Q: What chemical problem does this site on an alphaproteobacterial oxidoreductase pose?

A: It mixes greasy helical side chains with arginines and aspartates, so a binder must cover nonpolar surface while satisfying nearby charges. All structures and binding outcomes here are computed, not measured.

Q: The target reads: MKLIRDGKIAKDEWSYETESPKLPLKKPTIVDYEVWESTKDELLKQDVQIGVKLKSDQSPDLISKDLEQIGIVVLEFPLFRDGRPFSYAVLLRSRYNYKKEIRAVGNILQDQFNFLQRCGFSSVKVSEDIDETIWEKSVSRIKHVYQWSVDKSVPIKELRKKQ

The starting nanobody, our incumbent, reads: QVQLQESGGGLVQPGGSLRLSCAASGRTFSDDPMSWFRQAPGKEREFVAVALFSEGKIFYADSVQGRFTVSRDDAKNTVYLQMNSLKPEDTAVYYCAIIKILRGGRAKLYWGQGTQVTVSA

Predicted complex (target, then binder):
């Protein structure tokens, strides 16, 4: 899988966990919503950023009260193109004012990349088989639109001292 | 249960216009996200528009931006897709979909049956 962030191939610094991870965490870690729901108090004690992955039947309302503590929201597209993750990204940006990284994963088509960006996605994980030249052509026609920088250097201790 | 019915498809010449309708039984669209999709023969289904009327936000696919407009009529529980300056590339079955966000944060997706739009030279 390749990570594309801000229209470029990027290194994925996040670990992805579908089950309760072994503590202590050594890397920024994305957990499924179910893991977040059951273990968030322990996850928030870790010295790394925590992210949450939502499946297509799990709306952002589930984590809306926790968004200041969440370093990335990952929205999963199922095997048959499901429109729900597009709407979730718009809700995160417009209703919940989430300003950090929103990532698309799963069954994503190249011709959807411009639409993903306009809905509020800032990164996407794609198959290794995707040709970078096709990807660059898909993105190069996008008008210059302000994109806020994701600041992953925010001290974790200061982030966790917020109310 | 939500039921959606698309209508308004048909055959039109390039440069022409059509207005698609998506009627919902017993629902208002203002609080639920709604989308228009299309699927051309031999191609993958693709997004046309995403509308969150309660947020005042409507987003269009790049291929239709400036030519297509989503609107609603609350009295009729109906959402419209106005399609102007139609091109042969717009030939597809058009679907509406609504996302109902349930209490507790789960979300269900409801599809219409689709309506055919054919733009022929």
């Amino acid at each position: 899988m390749k990570l594309i962030r801000d229209g470029k191939i990027a290194k994925d610094e996040w670990s992805y966990e579908t089950e309760s991870p072994k503590l202590p965490l050594k890397k920024p870690t994305i957990v499924d919503y179910e893991v977040w729901e059951s273990t968030k108090d322990e996850l928030l004690k870790q010295d790394v950023q925590i992210g949450v992955k939502l499946k297509s039947d799990q709306s952002p309302d589930l984590i809306s009260k926790d968004l200041e503590q969440i370093g990335i929201v990952v929205l999963e597209f199922p095997l048959f193109r499901d429109g729900r993750p597009f709407s979730y990204a718009v809700l995160l940006r417009s209703r919940y004012n989430y300003k950090k990284e929103i990532r698309a994963v799963g069954n994503i088509l190249q011709d959807q990349f411009n639409f993903l960006q306009r809905c509020g996605f800032s990164s996407v994980k794609v198959s290794e088989d995707i040709d970078e030249t096709i990807w660059e052509k898909s993105v190069s026609r996008i008008k210059h639109v302000y994109q806020w920088s994701v600041d992953k250097s925010v001290p974790i201790k200061e982030l966790r001292k917020k109310q | 249960q939500v039921q959606l019915q698309e209508s308004g498809g048909g055959l039109v010449q390039p440069g022409g216009s059509l207005r698609l309708s998506c009627a919902a039984s017993g629902r208002t669209f203002s609080d639920d996200p709604m989308s228009w999709f299309r699927q051309a023969p031999g191609k993958e289904r693709e997004f046309v528009a995403v509308a969150l009327f309660s947020e005042g936000k409507i987003f269009y696919a790049d291929s239709v931006q400036g030519r297509f407009t989503v609107s609603r009529d609350d009295a009729k529980n109906t959402v419209y897709l106005q399609m102007n300056s139609l091109k042969p590339e717009d030939t597809a079955v058009y679907y509406c979909a609504i996302i109902k966000i349930l209490r507790g944060g789960r979300a269900k997706l409801y599809w219409g049956q689709g309506t055919q739009v054919t733009v022929s030279a």

Numbering is sequential along each chain, and mutations always belong to the binder. Give me a call on L52W, F59R and I101V together: keep, cut, or indifferent?

A: Cut; predicted binding worsens greatly. In the incumbent, CDR2's Leu52 touches target Val90 and Leu91, its Phe59 meets target Val90, Phe115 and Arg118, and CDR3's Ile101 meets target Ser59. Added bulk or charge could disturb the greasy patch, but the mutant has no reliable placement to inspect.

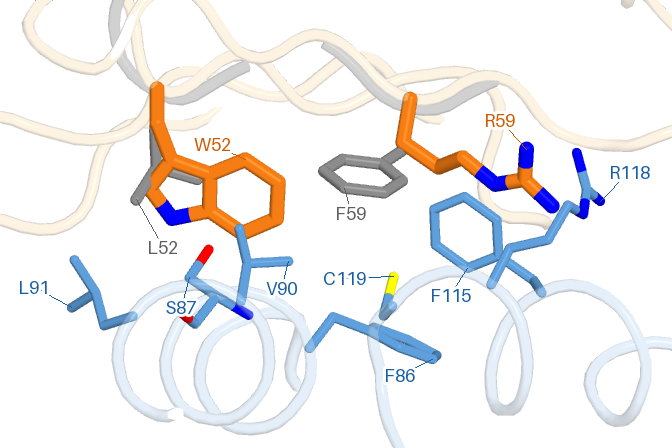
F59R and L52W near target Val90, Leu91 and Phe115, with old side chains gray, new ones orange and target residues blue. Only one of the repeated predictions is pictured each time, with dashes for its possible hydrogen bonds; the description keeps to bonds found in a majority of the models.

Q: True or false: E55D with I101S and L109A would favor binding.

A: False; the prediction disfavors it, and the docking is uncertain. Binder Glu55, in CDR2, forms a salt bridge with target Arg95, which shorter aspartate might not reach. Trimming CDR3's Leu109, which lies against target Asp82 and Arg84, could also matter.

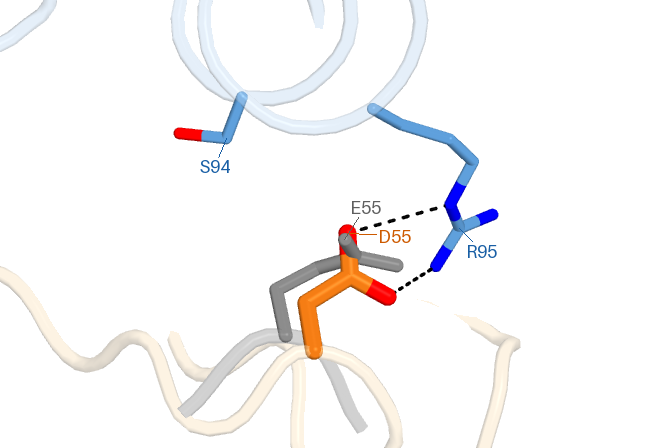
E55D beside target Ser94 and Arg95.

Q: How does the E55N mutant compare with the incumbent?

A: Its predicted affinity falls far short, with no dependable pose. Asparagine is shorter and neutral, so losing the salt bridge to target Arg95 is the likely cost.

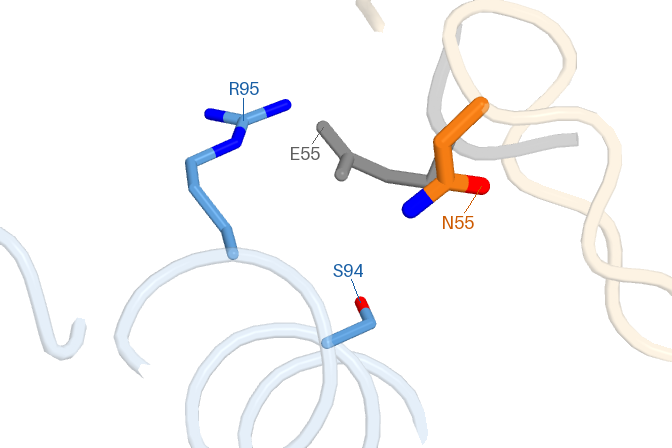
E55N near target Ser94 and Arg95.

Q: Is it correct that F59Y, R106D and L109F together outperform the incumbent?

A: Incorrect; the mutant is predicted to underperform badly, and its placement is unresolved. It brings a hydroxyl to the greasy patch, enlarges binder Leu109, and turns CDR3's Arg106, which grazes target Asp57, into a potentially repelling acid. Their effects cannot be separated.

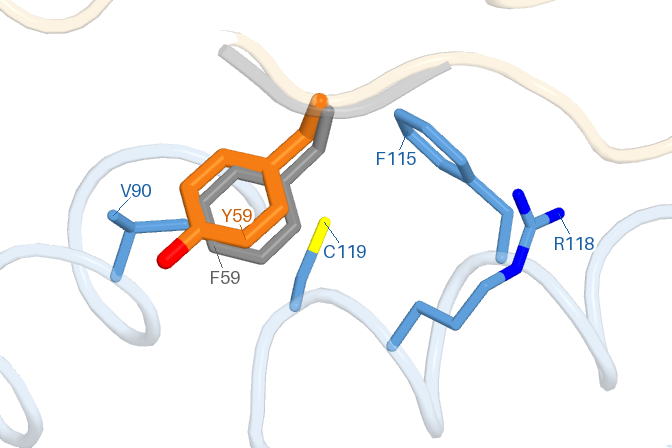
F59Y near target Val90, Phe115 and Arg118.

Q: Does F59L impair binding?

A: No, predicted binding improves greatly, making this the incumbent. Binder Leu59 gives up the ring's contacts with target Val90 and Arg118, retains Phe115 and reaches Cys119. A smaller, branched hydrocarbon apparently fits this helical surface better.

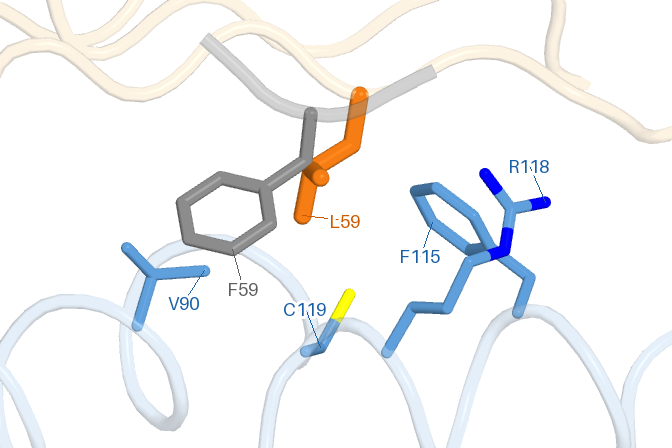
F59L among target Val90, Phe115, Arg118 and Cys119.

Q: Is the nanobody a worse binder after L59F, I101S and L109D?

A: Yes, far worse by prediction, without a trustworthy pose. The ring returns, binder position 101 loses hydrocarbon beside target Ser59, and an acid arrives near target Asp82. Each could contribute.

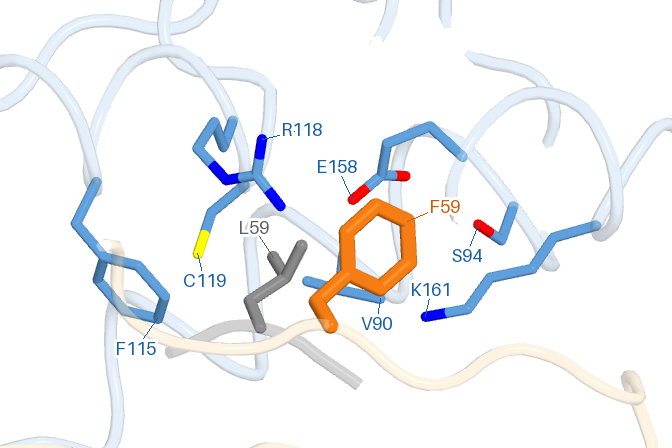
L59F near target Val90, Phe115 and Cys119.

Q: Keep, cut, or indifferent on P33I, E55Y and L109D?

A: Cut; modelled binding drops sharply, and no clear arrangement emerges. CDR1's Pro33 rests against target Ser87. Binder Glu55 now touches target Leu91 and hydrogen-bonds to Ser94 besides pairing with Arg95. Tyrosine forfeits that charge pair, though all three mutations are suspects.

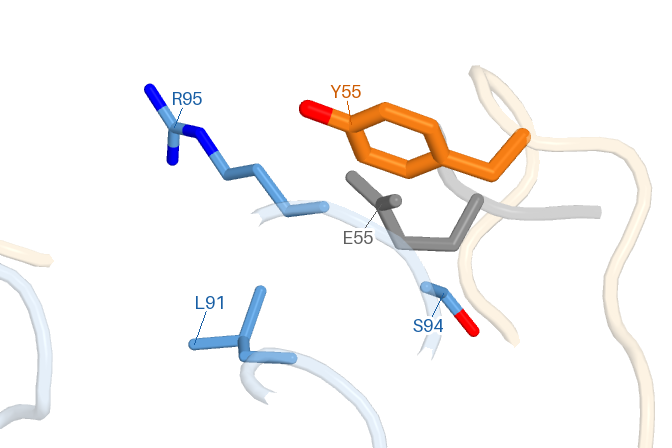
E55Y beside target Leu91, Ser94 and Arg95.

Q: True or false: E55L with L59I and A107Y would favor binding.

A: False; it is predicted to disfavor binding strongly, and the nanobody docks differently. Binder Leu55 moves to target Gly83, Phe86 and Phe115, and Ile59 to target Leu91. CDR3 position 107 trades backbone hydrogen bonds with target Asp57 and Arg84 for contacts with Arg93, Asn97 and Lys99. The new contacts apparently fail to compensate.

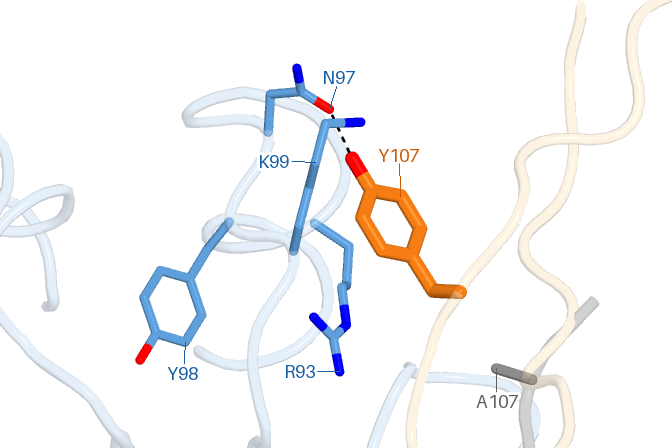
A107Y near target Arg93, Asn97 and Lys99.

Q: How do E55D, L59F and I101S together compare with the incumbent?

A: They fall far short in predicted affinity, leaving the pose in doubt. Restoring the ring reverses an earlier gain, while shortening binder residues 55 and 101 may weaken contacts with target Arg95 and Ser59.

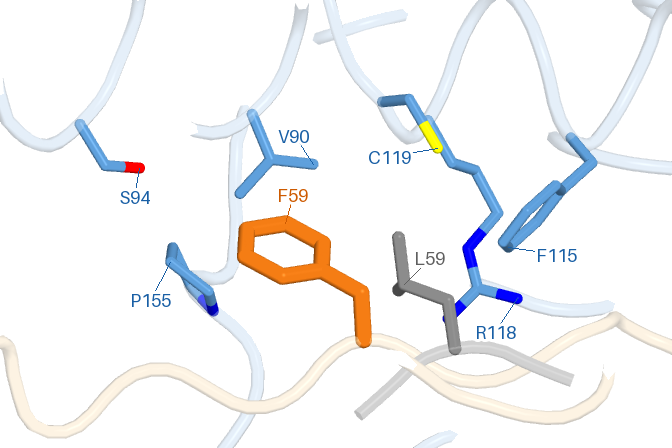
L59F near target Val90, Phe115 and Arg118.

Q: Is it correct that E55L alone outperforms the incumbent?

A: Incorrect; it is predicted to underperform. Leucine still touches target Ser94 and Arg95 but makes neither hydrogen bond nor salt bridge. Binder Ser54 also loses its bond to Arg95, and binder Leu52 leaves target Ser87. Packing seems a poor substitute for this polar network.

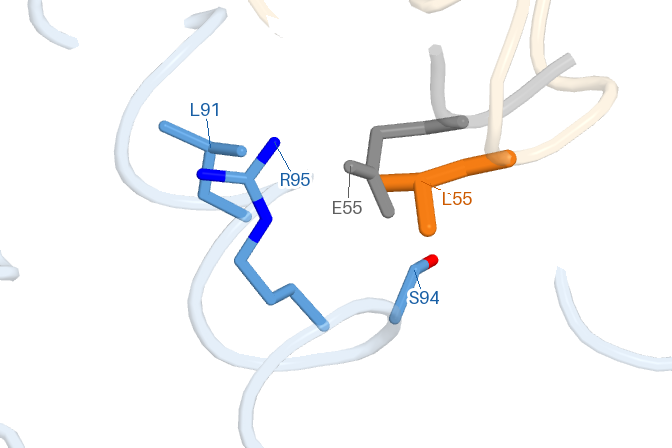
E55L beside target Leu91, Ser94 and Arg95.

Q: Does A107Y alone impair binding?

A: Yes, severely in the prediction, with no credible docking. Binder Ala107 nestles against target Asp57 and Tyr88, its backbone bonding to Asp57 and Arg84. A large ring probably prevents that close approach.

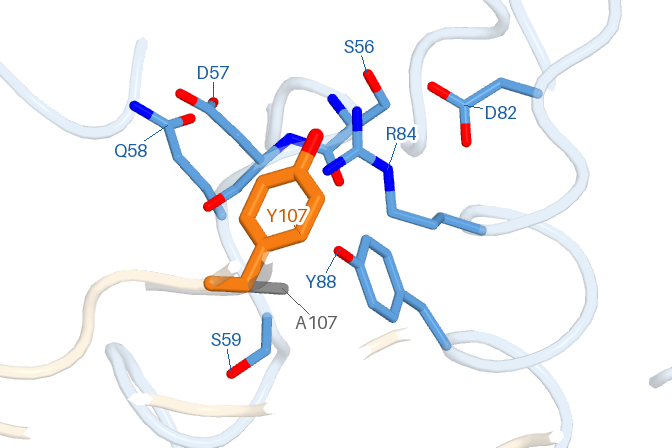
A107Y near target Asp57, Arg84 and Tyr88.

Q: Is the nanobody a worse binder after V50L?

A: No, it is expected to bind about the same, so valine stays. CDR2's Val50 only brushes target Phe86, Ser87 and Phe115. Leucine engages them more fully, but the pose shifts and the extra contact brings no evident benefit.

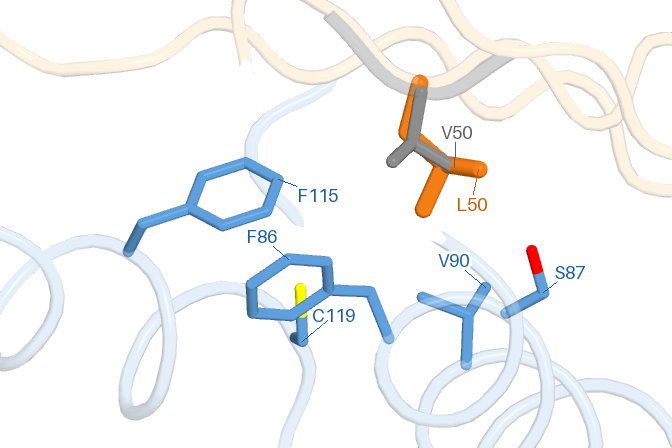
V50L near target Phe86, Ser87 and Phe115.

Q: Your call on D31Y, E55G and G105L: keep, cut, or indifferent?

A: Cut; computed binding worsens greatly, and the placement is unreliable. Both acids near target Arg95 vanish, including CDR1's lightly touching Asp31. Leucine might also crowd the backbone hydrogen bonds between CDR3's Gly105 and target Ser59.

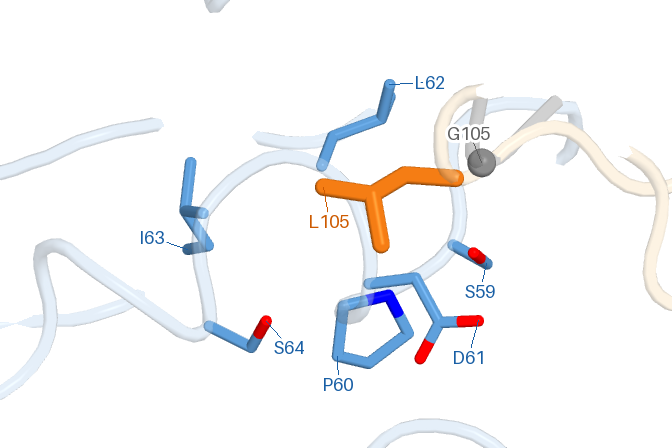
G105L near target Ser59, Asp61 and Leu62.

Q: True or false: I99T would favor binding.

A: True, as predicted, and this mutant becomes the incumbent. CDR3 position 99 touches target Arg84 before and after, so contacts do not explain the gain. A smaller, more polar side chain may suit that charged neighbor.

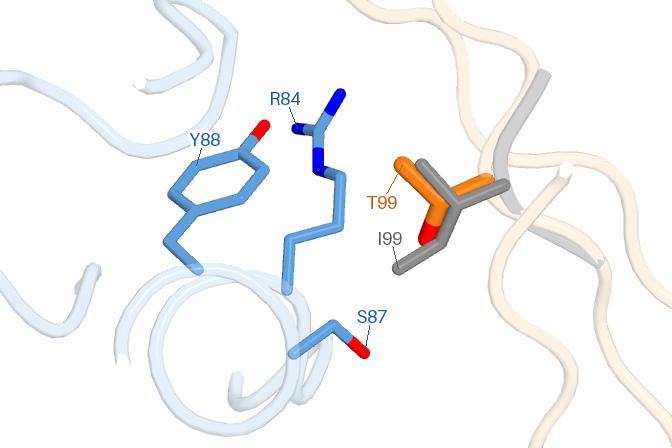
I99T near target Arg84, Ser87 and Tyr88.

Q: How does M34N compare with the incumbent?

A: Predicted affinity matches closely, and the mutation is set aside. Neither residue at this CDR1 position steadily touches the target, although binder Glu55 gains a hydrogen bond to the backbone of target Arg95.

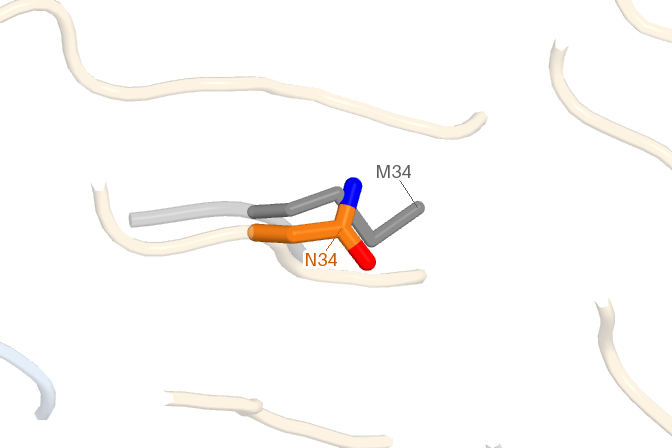
M34N, with no target residue close enough to draw.

Q: Is it correct that F29S, M34N and L59I together outperform the incumbent?

A: Correct, by prediction; all three carry forward. Binder Ile59 keeps target Phe115 and Cys119 and adds Val90 and Arg118. In the framework, Glu44 gains target Leu109 and Ala61 gains target Phe115, while Phe37 leaves target Gly83. Isoleucine's broader fit is a plausible cause, but the two CDR1 mutations, neither in steady contact, could act indirectly.

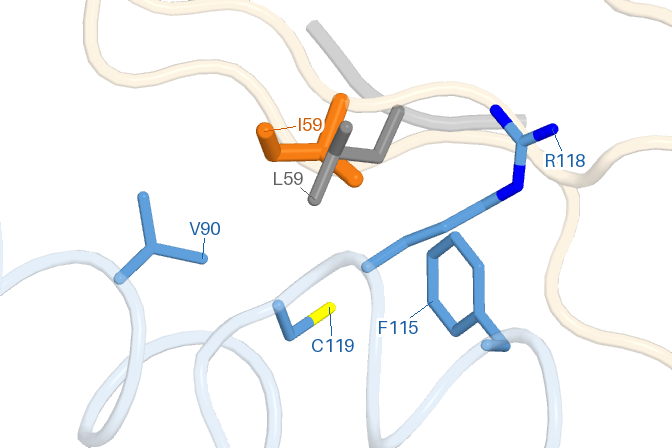
L59I among target Val90, Phe115, Arg118 and Cys119.

Q: Do P33N, L52T and L109K together impair binding?

A: Yes, predicted binding is greatly impaired. Binder Lys109 gains a salt bridge with target Asp82, but binder position 33 loses target Leu91, and Thr52 offers less hydrocarbon to target Val90 and Leu91. Other contacts come and go, with binder Ile59 leaving Val90. Poorer nonpolar packing may outweigh the new charge pair.

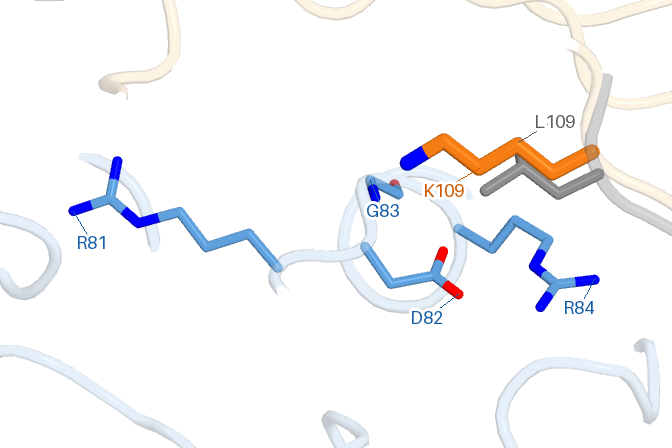
L109K beside target Asp82 and Arg84.

Q: Is the nanobody a worse binder after G105A?

A: No, predicted binding is about the same, so glycine stays. Alanine keeps the backbone-to-backbone bond with target Ser59, loses the other bond to it, and touches target Asp61 and Leu62. These changes may offset one another.

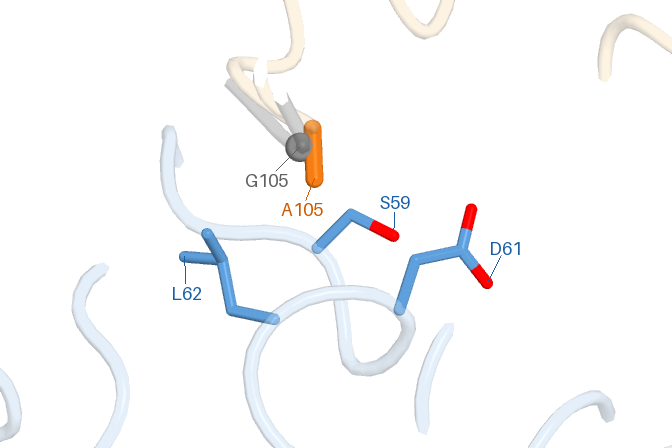
G105A near target Ser59, Asp61 and Leu62.

Q: Which design comes out best?

A: The one carrying F29S, M34N, F59I and I99T, predicted to bind far better than the start, with a confidently modelled interface: QVQLQESGGGLVQPGGSLRLSCAASGRTSSDDPNSWFRQAPGKEREFVAVALFSEGKIIYADSVQGRFTVSRDDAKNTVYLQMNSLKPEDTAVYYCAITKILRGGRAKLYWGQGTQVTVSA

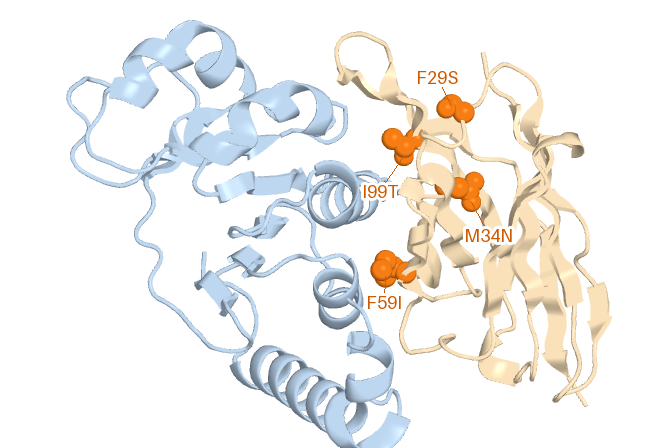
The final complex, with target pale blue, binder pale orange and side chains differing from the start as orange spheres.

Q: What does this target want from a binder?

A: The predictions favor a branched aliphatic residue at binder position 59 against target Phe115 and Cys119, with binder Phe47, Val50 and Leu52 covering the neighboring helical surface. They favor glutamate at binder 55 for target Arg95, and threonine over isoleucine at binder 99 beside target Arg84. Small residues at binder 105 and 107 appear to let CDR3's backbone bond to target Ser59, Asp57 and Arg84.

They argue against a ring at binder 59 or 107 and against neutralizing Glu55. Replacements of binder Pro33, Leu52, Ile101 and Leu109 appear only in losing combinations, so they call for caution without being individually ruled out.